A tryptophan on a surface loop is the most distinctive residue of this site on the copper-binding MbnP-like domain-containing protein from Aureispira. The binder is an 88-residue miniprotein. All structures and changes in binding described here come from computation, not experiment.

Target sequence: MKYWILIIAVALSVACANAQERVLEVEFRALYENKPLVLKSGLDQFQEKKIVFTRLKYYITNIELCLGNQSVWKEENSHHLVNQAQIETAKIALKIPKKLHYDKIKYQLGVDSLTNVSGAMGGDLDPTKGMYWAWNSGYINFKLEGIYEDCPTRKNKFQFHIGGYAGNIASVQKIEHKIRKEGAILVNVEVDQFLKELNLEEEHSLMSPSTKAVAFAERAALIFKVL

Starting binder: MTFEELEELRQDSQDALEDLGNAARAGGVRVRVRFPDDEDSVESVDFPVIEVADPDLTPEQRARVRRARRIIARARRAYREYLRERRR

Co-folded model of the target and the binder:
Amino acid sequence: MKYWILIIAVALSVACANAQERVLEVEFRALYENKPLVLKSGLDQFQEKKIVFTRLKYYITNIELCLGNQSVWKEENSHHLVNQAQIETAKIALKIPKKLHYDKIKYQLGVDSLTNVSGAMGGDLDPTKGMYWAWNSGYINFKLEGIYEDCPTRKNKFQFHIGGYAGNIASVQKIEHKIRKEGAILVNVEVDQFLKELNLEEEHSLMSPSTKAVAFAERAALIFKVL
Amino acid sequence: MTFEELEELRQDSQDALEDLGNAARAGGVRVRVRFPDDEDSVESVDFPVIEVADPDLTPEQRARVRRARRIIARARRAYREYLRERRR
Repeated sequence: MKYWILIIAVALSVACANAQERVLEVEFRALYENKPLVLKSGLDQFQEKKIVFTRLKYYITNIELCLGNQSVWKEENSHHLVNQAQIETAKIALKIPKKLHYDKIKYQLGVDSLTNVSGAMGGDLDPTKGMYWAWNSGYINFKLEGIYEDCPTRKNKFQFHIGGYAGNIASVQKIEHKIRKEGAILVNVEVDQFLKELNLEEEHSLMSPSTKAVAFAERAALIFKVL
Repeated sequence: MTFEELEELRQDSQDALEDLGNAARAGGVRVRVRFPDDEDSVESVDFPVIEVADPDLTPEQRARVRRARRIIARARRAYREYLRERRR
């Protein structure tokens, strides 16, 4: 009967598709002072005083692989929420052609303006994942929160919510890394470098789009490093 | 009320929505959050509306929905009062 022939054909098609693709893993590993960042740890210090990190969340979007200056692969529907409290989200699996050659990865830190103007969306862009501002401000691109002993705020909280998508206050950042060998990519997210030279007693709350938010977005982009 | 205190209430709303969303996903319950885009709104600021499509909420899940709605309503009220004070 012709449908055991169809079953064989489907099995062959699946085998051919699997042989033509491979998985490239990109992992985002948060560090504090060259050690894994642990949320709600009582062991960290900033400027010799206790600091506790409570949230680290950010969007990795529009992932692209390049060979030299040529784009050779782009991820479709490329929106990934990395949530340090759910560490499995820090590993992004890309299905790429088996024989693809590349020496560079590009992506954005944050959600692009076109996606923002579409309003609240689902999946990793679901507002119940804590990265969408009420009050017409769109997505938060990078969120770092914690408690610092000398913060003058309620419960000593510091909050950096970096977002904004309009015109000159769009805070999305383009990041690229040269890749020395093909294989799993490890991106370190050096949180201590974000805090370097900040005075958390004075600069502790960023909760709205602004030109200041753009400056902090540029600061955040610099902490993403490939070894 | 300072602007910073108002921002903290907004953050409380976002935290409550996230807590509800995490609990709903863990329990397999559908909870939708809608941000009204009605141009007839007088506030011009989106406030989340929690829509529960699944009638089989547990008592714990219902309590989380009520808590989230209460926190959002408080933030909305505070924001409206803040705007009125600035129009004087």

That tryptophan, the target's Trp135, meets the binder's Leu6, Arg10, Val45, Phe47 and Tyr79. The binder's first helix also runs past the target's Met207, His161, Arg55, Lys57 and Thr128, while a binder loop sets Phe35 against the target's Ala120, Pro127, Tyr132 and Ala134. Each round is compared with the baseline, the best design up to that point.

## Round 1: positions 10 and 46

R10Q/D46N ranks better and becomes the baseline. In the first helix, Gln10 stays against the target's Trp135 but gives up arginine's packing on Trp133 and its hydrogen bond to the Met207 backbone. In the binder's loop, Asn46 settles against the target's Asn136, which aspartate only grazed. Neutral amides may suit this uncharged loop, though either mutation could account for the gain.

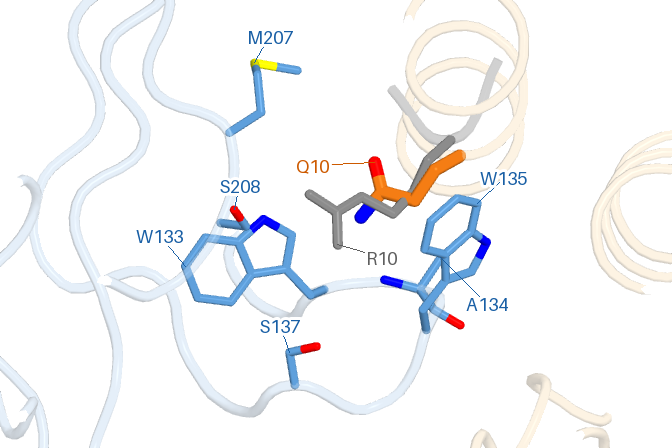
R10Q near the target's Trp133, Trp135 and Met207, with the old side chain in gray, the new one in orange and target residues in blue. These views use one predicted model apiece and draw its polar contacts as dashes; the discussion ignores those that don't recur across predictions.

## Round 2: positions 6, 25 and 35

L6V/R25Q/F35Y is predicted to diminish binding and is dropped. Val6 still touches the target's Trp135, but Gln25 loses arginine's hydrogen bonds to Thr128 and its packing on Lys129. Tyr35 gains a hydrogen bond to the target's Ala134 backbone while leaving Pro127. Either loss could contribute.

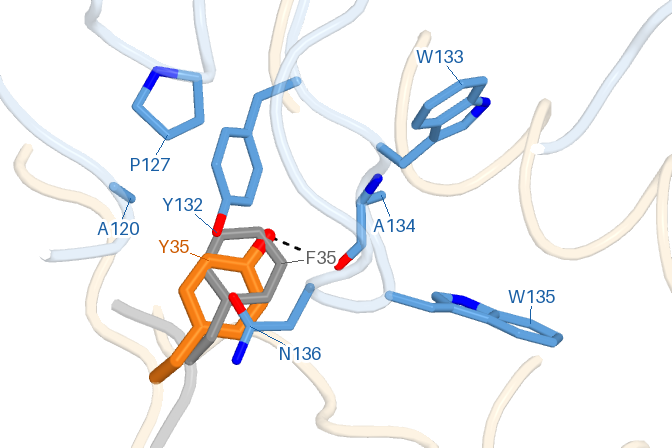
F35Y among the target's Ala120, Pro127, Tyr132 and Ala134.

## Round 3: position 33

V33M ranks worse, so valine stays. From the binder's strand, methionine reaches the target's Thr128 as well as Pro127, but the binder's Phe35 loses contact with Ala134. The longer side chain may disturb its aromatic neighbor.

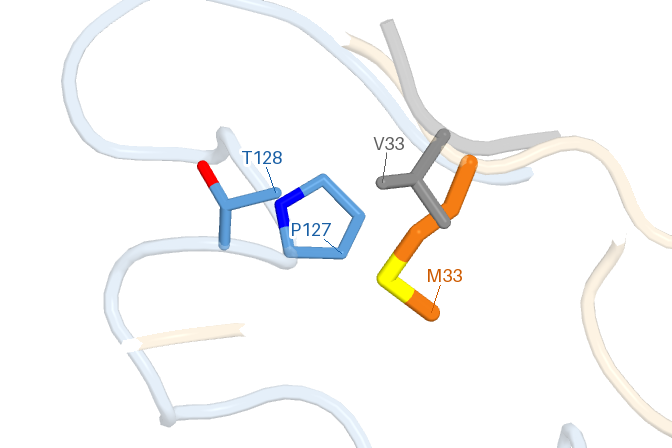
V33M beside the target's Pro127 and Thr128.

## Round 4: positions 8, 17 and 45

E8D/L17S/V45W ranks far worse and is discarded. The shorter Asp8 loses the salt bridge to the target's Arg154, while Ser17, like leucine, only skims Thr128. In the binder's loop, Trp45 fails to keep valine's packing on the target's Trp135, and Phe47 loses that contact too. A bulky ring may disrupt the fit there, but its effect is not isolated.

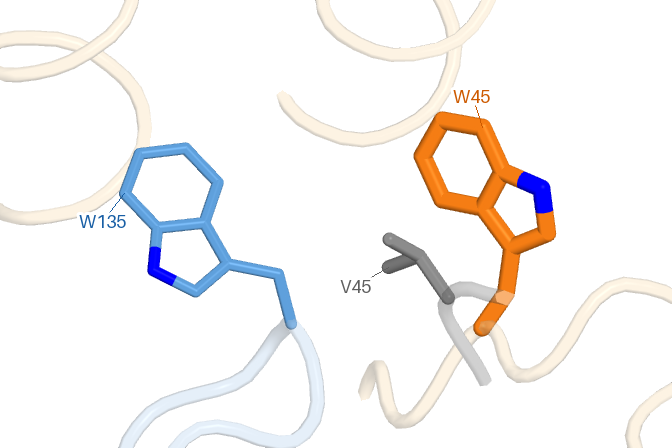
V45W with the target's Trp135.

## Round 5: position 11

Q11T leaves the ranking about the same and is not kept. In the first helix, threonine forms a hydrogen bond to the target's Gln159, where glutamine makes only glancing contacts in this baseline. Elsewhere, contacts are both gained and lost, and may cancel.

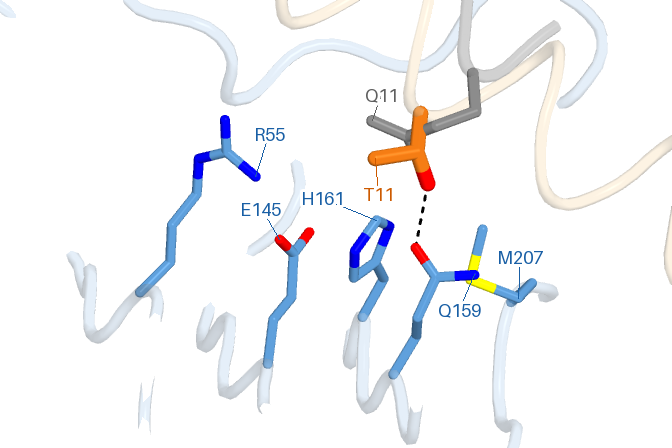
Q11T near the target's Gln159, His161 and Met207.

## Round 6: position 14

Q14V is predicted to boost binding and joins the baseline. Glutamine at this helix position packed on the target's Trp133, and valine adds Gly130 and Ala134. A compact, branched hydrocarbon plausibly fills this largely nonpolar patch without burying an amide. Along the helix, the binder's Glu7 gains a hydrogen bond to the target's Ser208, and Glu8 engages Gln159 and Met207.

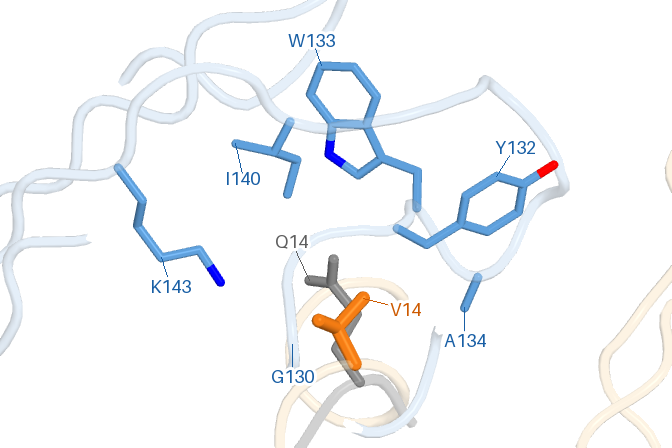
Q14V among the target's Gly130, Trp133 and Ala134.

## Round 7: positions 11 and 13

Q11T/S13Y ranks worse and is set aside. Gln11 now has a hydrogen bond to the target's His161 and packs on His161 and Met207, all of which threonine gives up. Tyr13 reaches the target's Ala134, which serine hardly touched, but the binder's Phe35 loses it. Tyrosine is a suspect because Q11T alone was neutral, though that was on an earlier baseline.

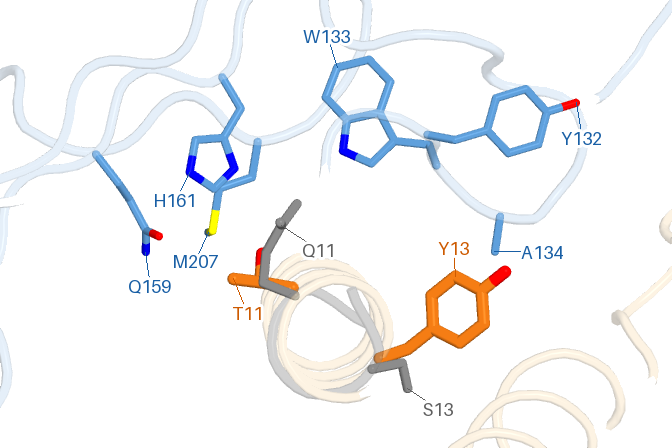
Q11T/S13Y with the target's Ala134, Gln159, His161 and Met207.

## Round 8: positions 44 and 75

S44P/A75G makes no appreciable difference to the ranking, and the baseline stands. Neither serine nor proline at loop position 44 holds a steady target contact. In the second helix, Gly75 merely brushes the target's Trp135, consistent with a peripheral role.

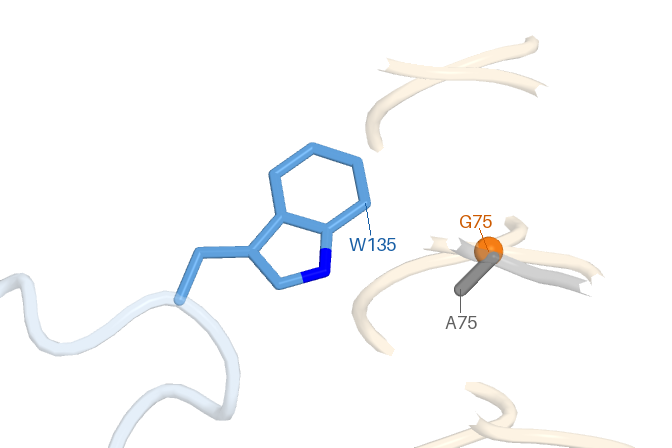
A75G with the target's Trp135.

## Round 9: positions 6, 17 and 44

L6I/L17I/S44P ranks better, and all three mutations are carried forward. Ile6 preserves packing on the target's Trp135, Ile17 turns a marginal contact with Thr128 into packing, and Pro44 just grazes Asn136. The binder's Phe3 and Glu7 also close on Trp135, and Gln11 bonds to the Met207 backbone. The helix may sit more snugly, but no single mutation can be credited.

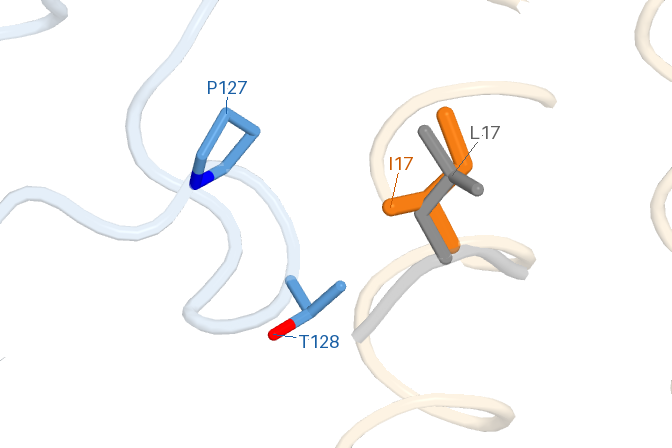
L17I beside the target's Pro127 and Thr128.

## Round 10: positions 4, 10 and 46

E4Y/Q10M/N46E is predicted to diminish binding and is rejected. Tyr4 adds a hydrogen bond to the target's Ser205 and packs on Ser205 and Met207. Met10 retains glutamine's packing in this baseline but loses its hydrogen bond to the target's Ala134 backbone. Glu46 still bonds to the target's Asn136, yet loses asparagine's bonds to the backbone of Trp135 and Asn136. These losses may outweigh what tyrosine adds.

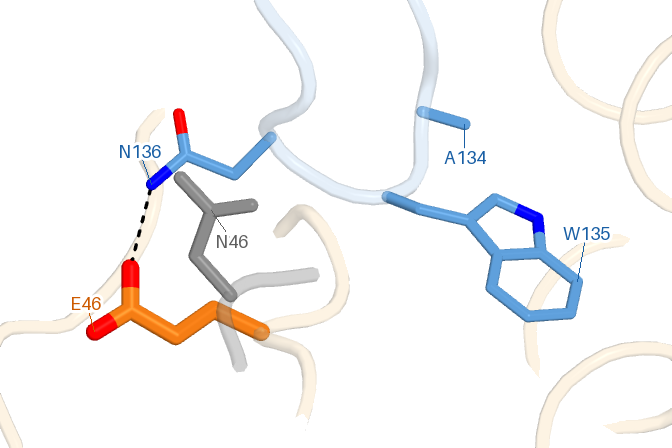
N46E alongside the target's Ala134, Trp135 and Asn136.

## Round 11: position 14

With V14A the design ranks far worse, and valine is retained. Alanine loses the packing on the target's Gly130 and scarcely reaches Ala134. The binder's Phe3 and Glu7 also leave Trp135, and Glu8 leaves Met207. Valine's bulk appears to help seat the helix, beyond its own modest contact.

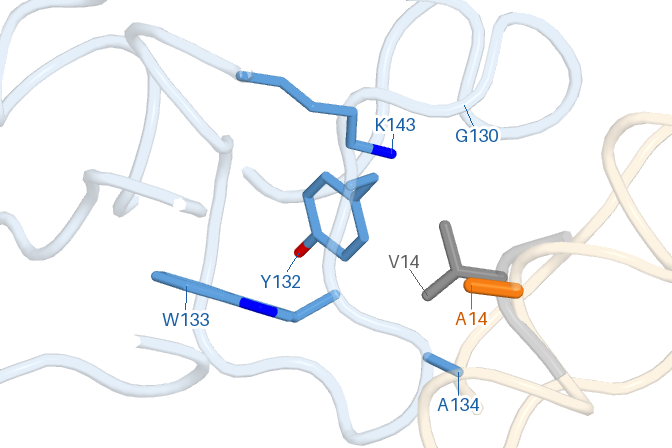
V14A near the target's Gly130, Trp133 and Ala134.

## Round 12: positions 8 and 15

E8Q/D15S ranks worse and is not adopted. Gln8 keeps its packing on the target's Met207 and adds a hydrogen bond to Gln159. Ser15 removes a like charge near the target's Glu145, but forfeits aspartate's salt bridge to Arg55. That bridge may be worth the repulsion, although both mutations remove an acid and their effects cannot be separated.

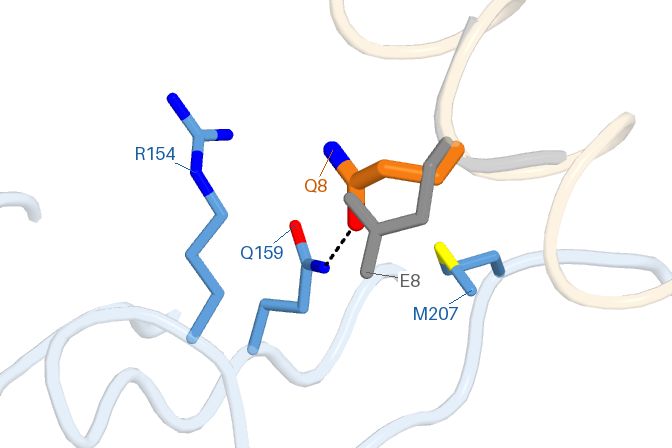
E8Q with the target's Arg154, Gln159 and Met207.

## Round 13: position 46

N46Y is predicted to diminish binding, so asparagine remains. Tyrosine packs on the target's Asn136, but the hydrogen bonds to Trp135 and Asn136 disappear, including the one joining the two backbones. Added surface apparently cannot replace this polar pairing.

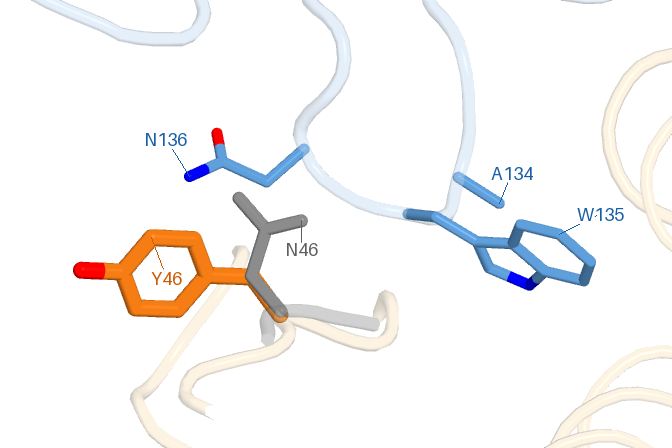
N46Y alongside the target's Ala134, Trp135 and Asn136.

## Round 14: position 46

N46M ranks worse, leaving the baseline unchanged. Methionine loses the same hydrogen bonds and only skims the target's loop. Taken with the other substitutions here, this suggests that a short, neutral amide best matches the loop's backbone.

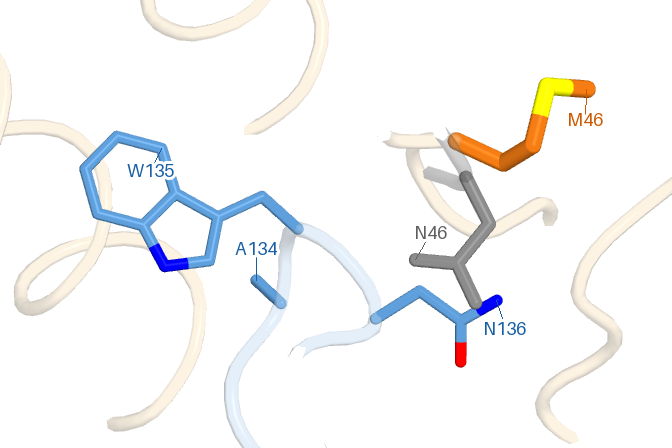
N46M next to the target's Ala134, Trp135 and Asn136.

## Round 15: positions 14, 33 and 35

V14N/V33A/F35M is predicted to diminish binding sharply and is dropped. Asn14 loses valine's packing on the target's Gly130, and Ala33 remains marginal near Pro127. Met35 keeps the target's Ala120 and Tyr132 but loses Pro127 and Ala134. Nonpolar packing thus thins at neighboring spots, probably adding up to the large drop.

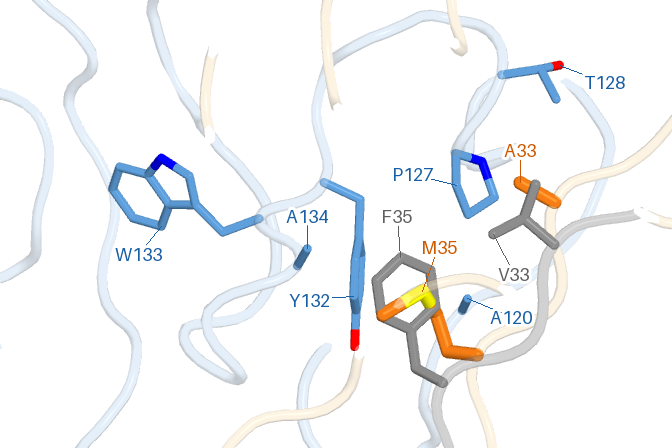
F35M/V33A near the target's Ala120, Pro127, Tyr132 and Ala134.

## Round 16: positions 10, 25 and 31

Q10Y/R25K/V31I ranks far worse and is discarded. In the baseline, Gln10 lies against the target's Trp133, Ala134 and Trp135, Arg25 bonds to Thr128, and Val31 on the strand has no steady target contact. The variant cannot be placed reliably on the target, so its contacts offer no explanation.

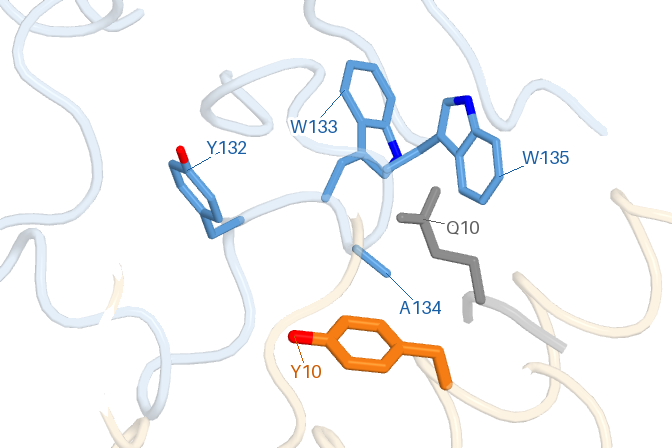
Q10Y with the target's Trp133, Ala134 and Trp135.

## Round 17: position 35

F35L is predicted to diminish binding greatly, and phenylalanine stays. Leucine keeps only the target's Tyr132, losing Ala120, Pro127 and Ala134. The binder's Asn46 also loses its bonds to the target backbone. The broad, flat ring seems both to span this patch and to steady the binder's loop, which a hydrophobic side chain alone does not ensure.

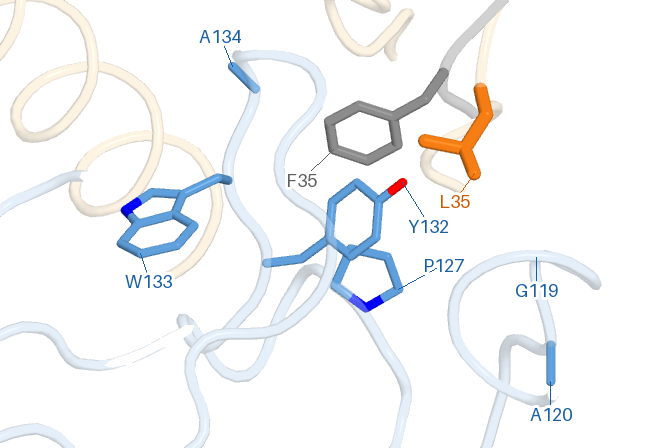
F35L among the target's Ala120, Pro127, Tyr132 and Ala134.

## The resulting design

The overall best is the design from round 9, carrying L6I/R10Q/Q14V/L17I/S44P/D46N. It ranks far better than the start and has a confidently predicted interface.

Final binder: MTFEEIEELQQDSVDAIEDLGNAARAGGVRVRVRFPDDEDSVEPVNFPVIEVADPDLTPEQRARVRRARRIIARARRAYREYLRERRR

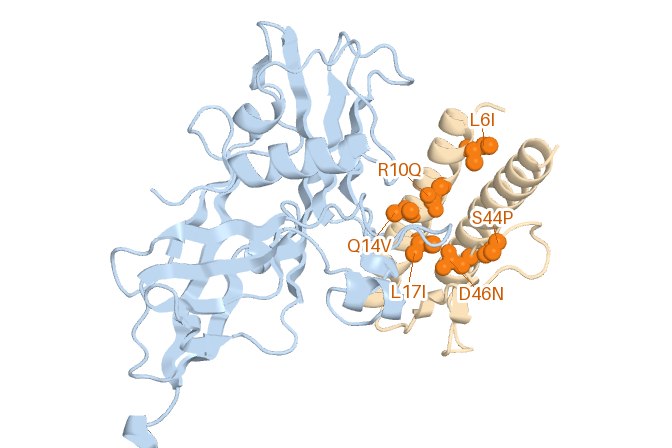
The whole final complex, with the target in pale blue, the binder in pale orange and side chains that differ from the start as orange spheres.

## What the target wants

The predictions favor enclosing the target's Trp135 with nonpolar side chains, here the binder's Phe3, Ile6, Val45, Phe47 and Tyr79. The clearest preferences come from single mutations: valine at binder position 14 over the target's Gly130, phenylalanine at 35 across Ala120, Pro127, Tyr132 and Ala134, and asparagine at 46 to hydrogen-bond with Trp135 and Asn136.

Combined mutations give more tentative support to the binder's Gln10 against the tryptophan loop, Ile17 and Arg25 at the target's Thr128, and Asp15 opposite Arg55. The binder's Glu18 pairs with the target's Arg55 and Lys57, and Glu7 bonds to Ser208, but neither is varied.

The predictions argue against shrinking the side chain at 14 or 35, lengthening Val33 to methionine, and trading the amide at 46 for a larger hydrophobic group. A new contact is a poor bargain when it costs the packing and backbone hydrogen bonds already in place.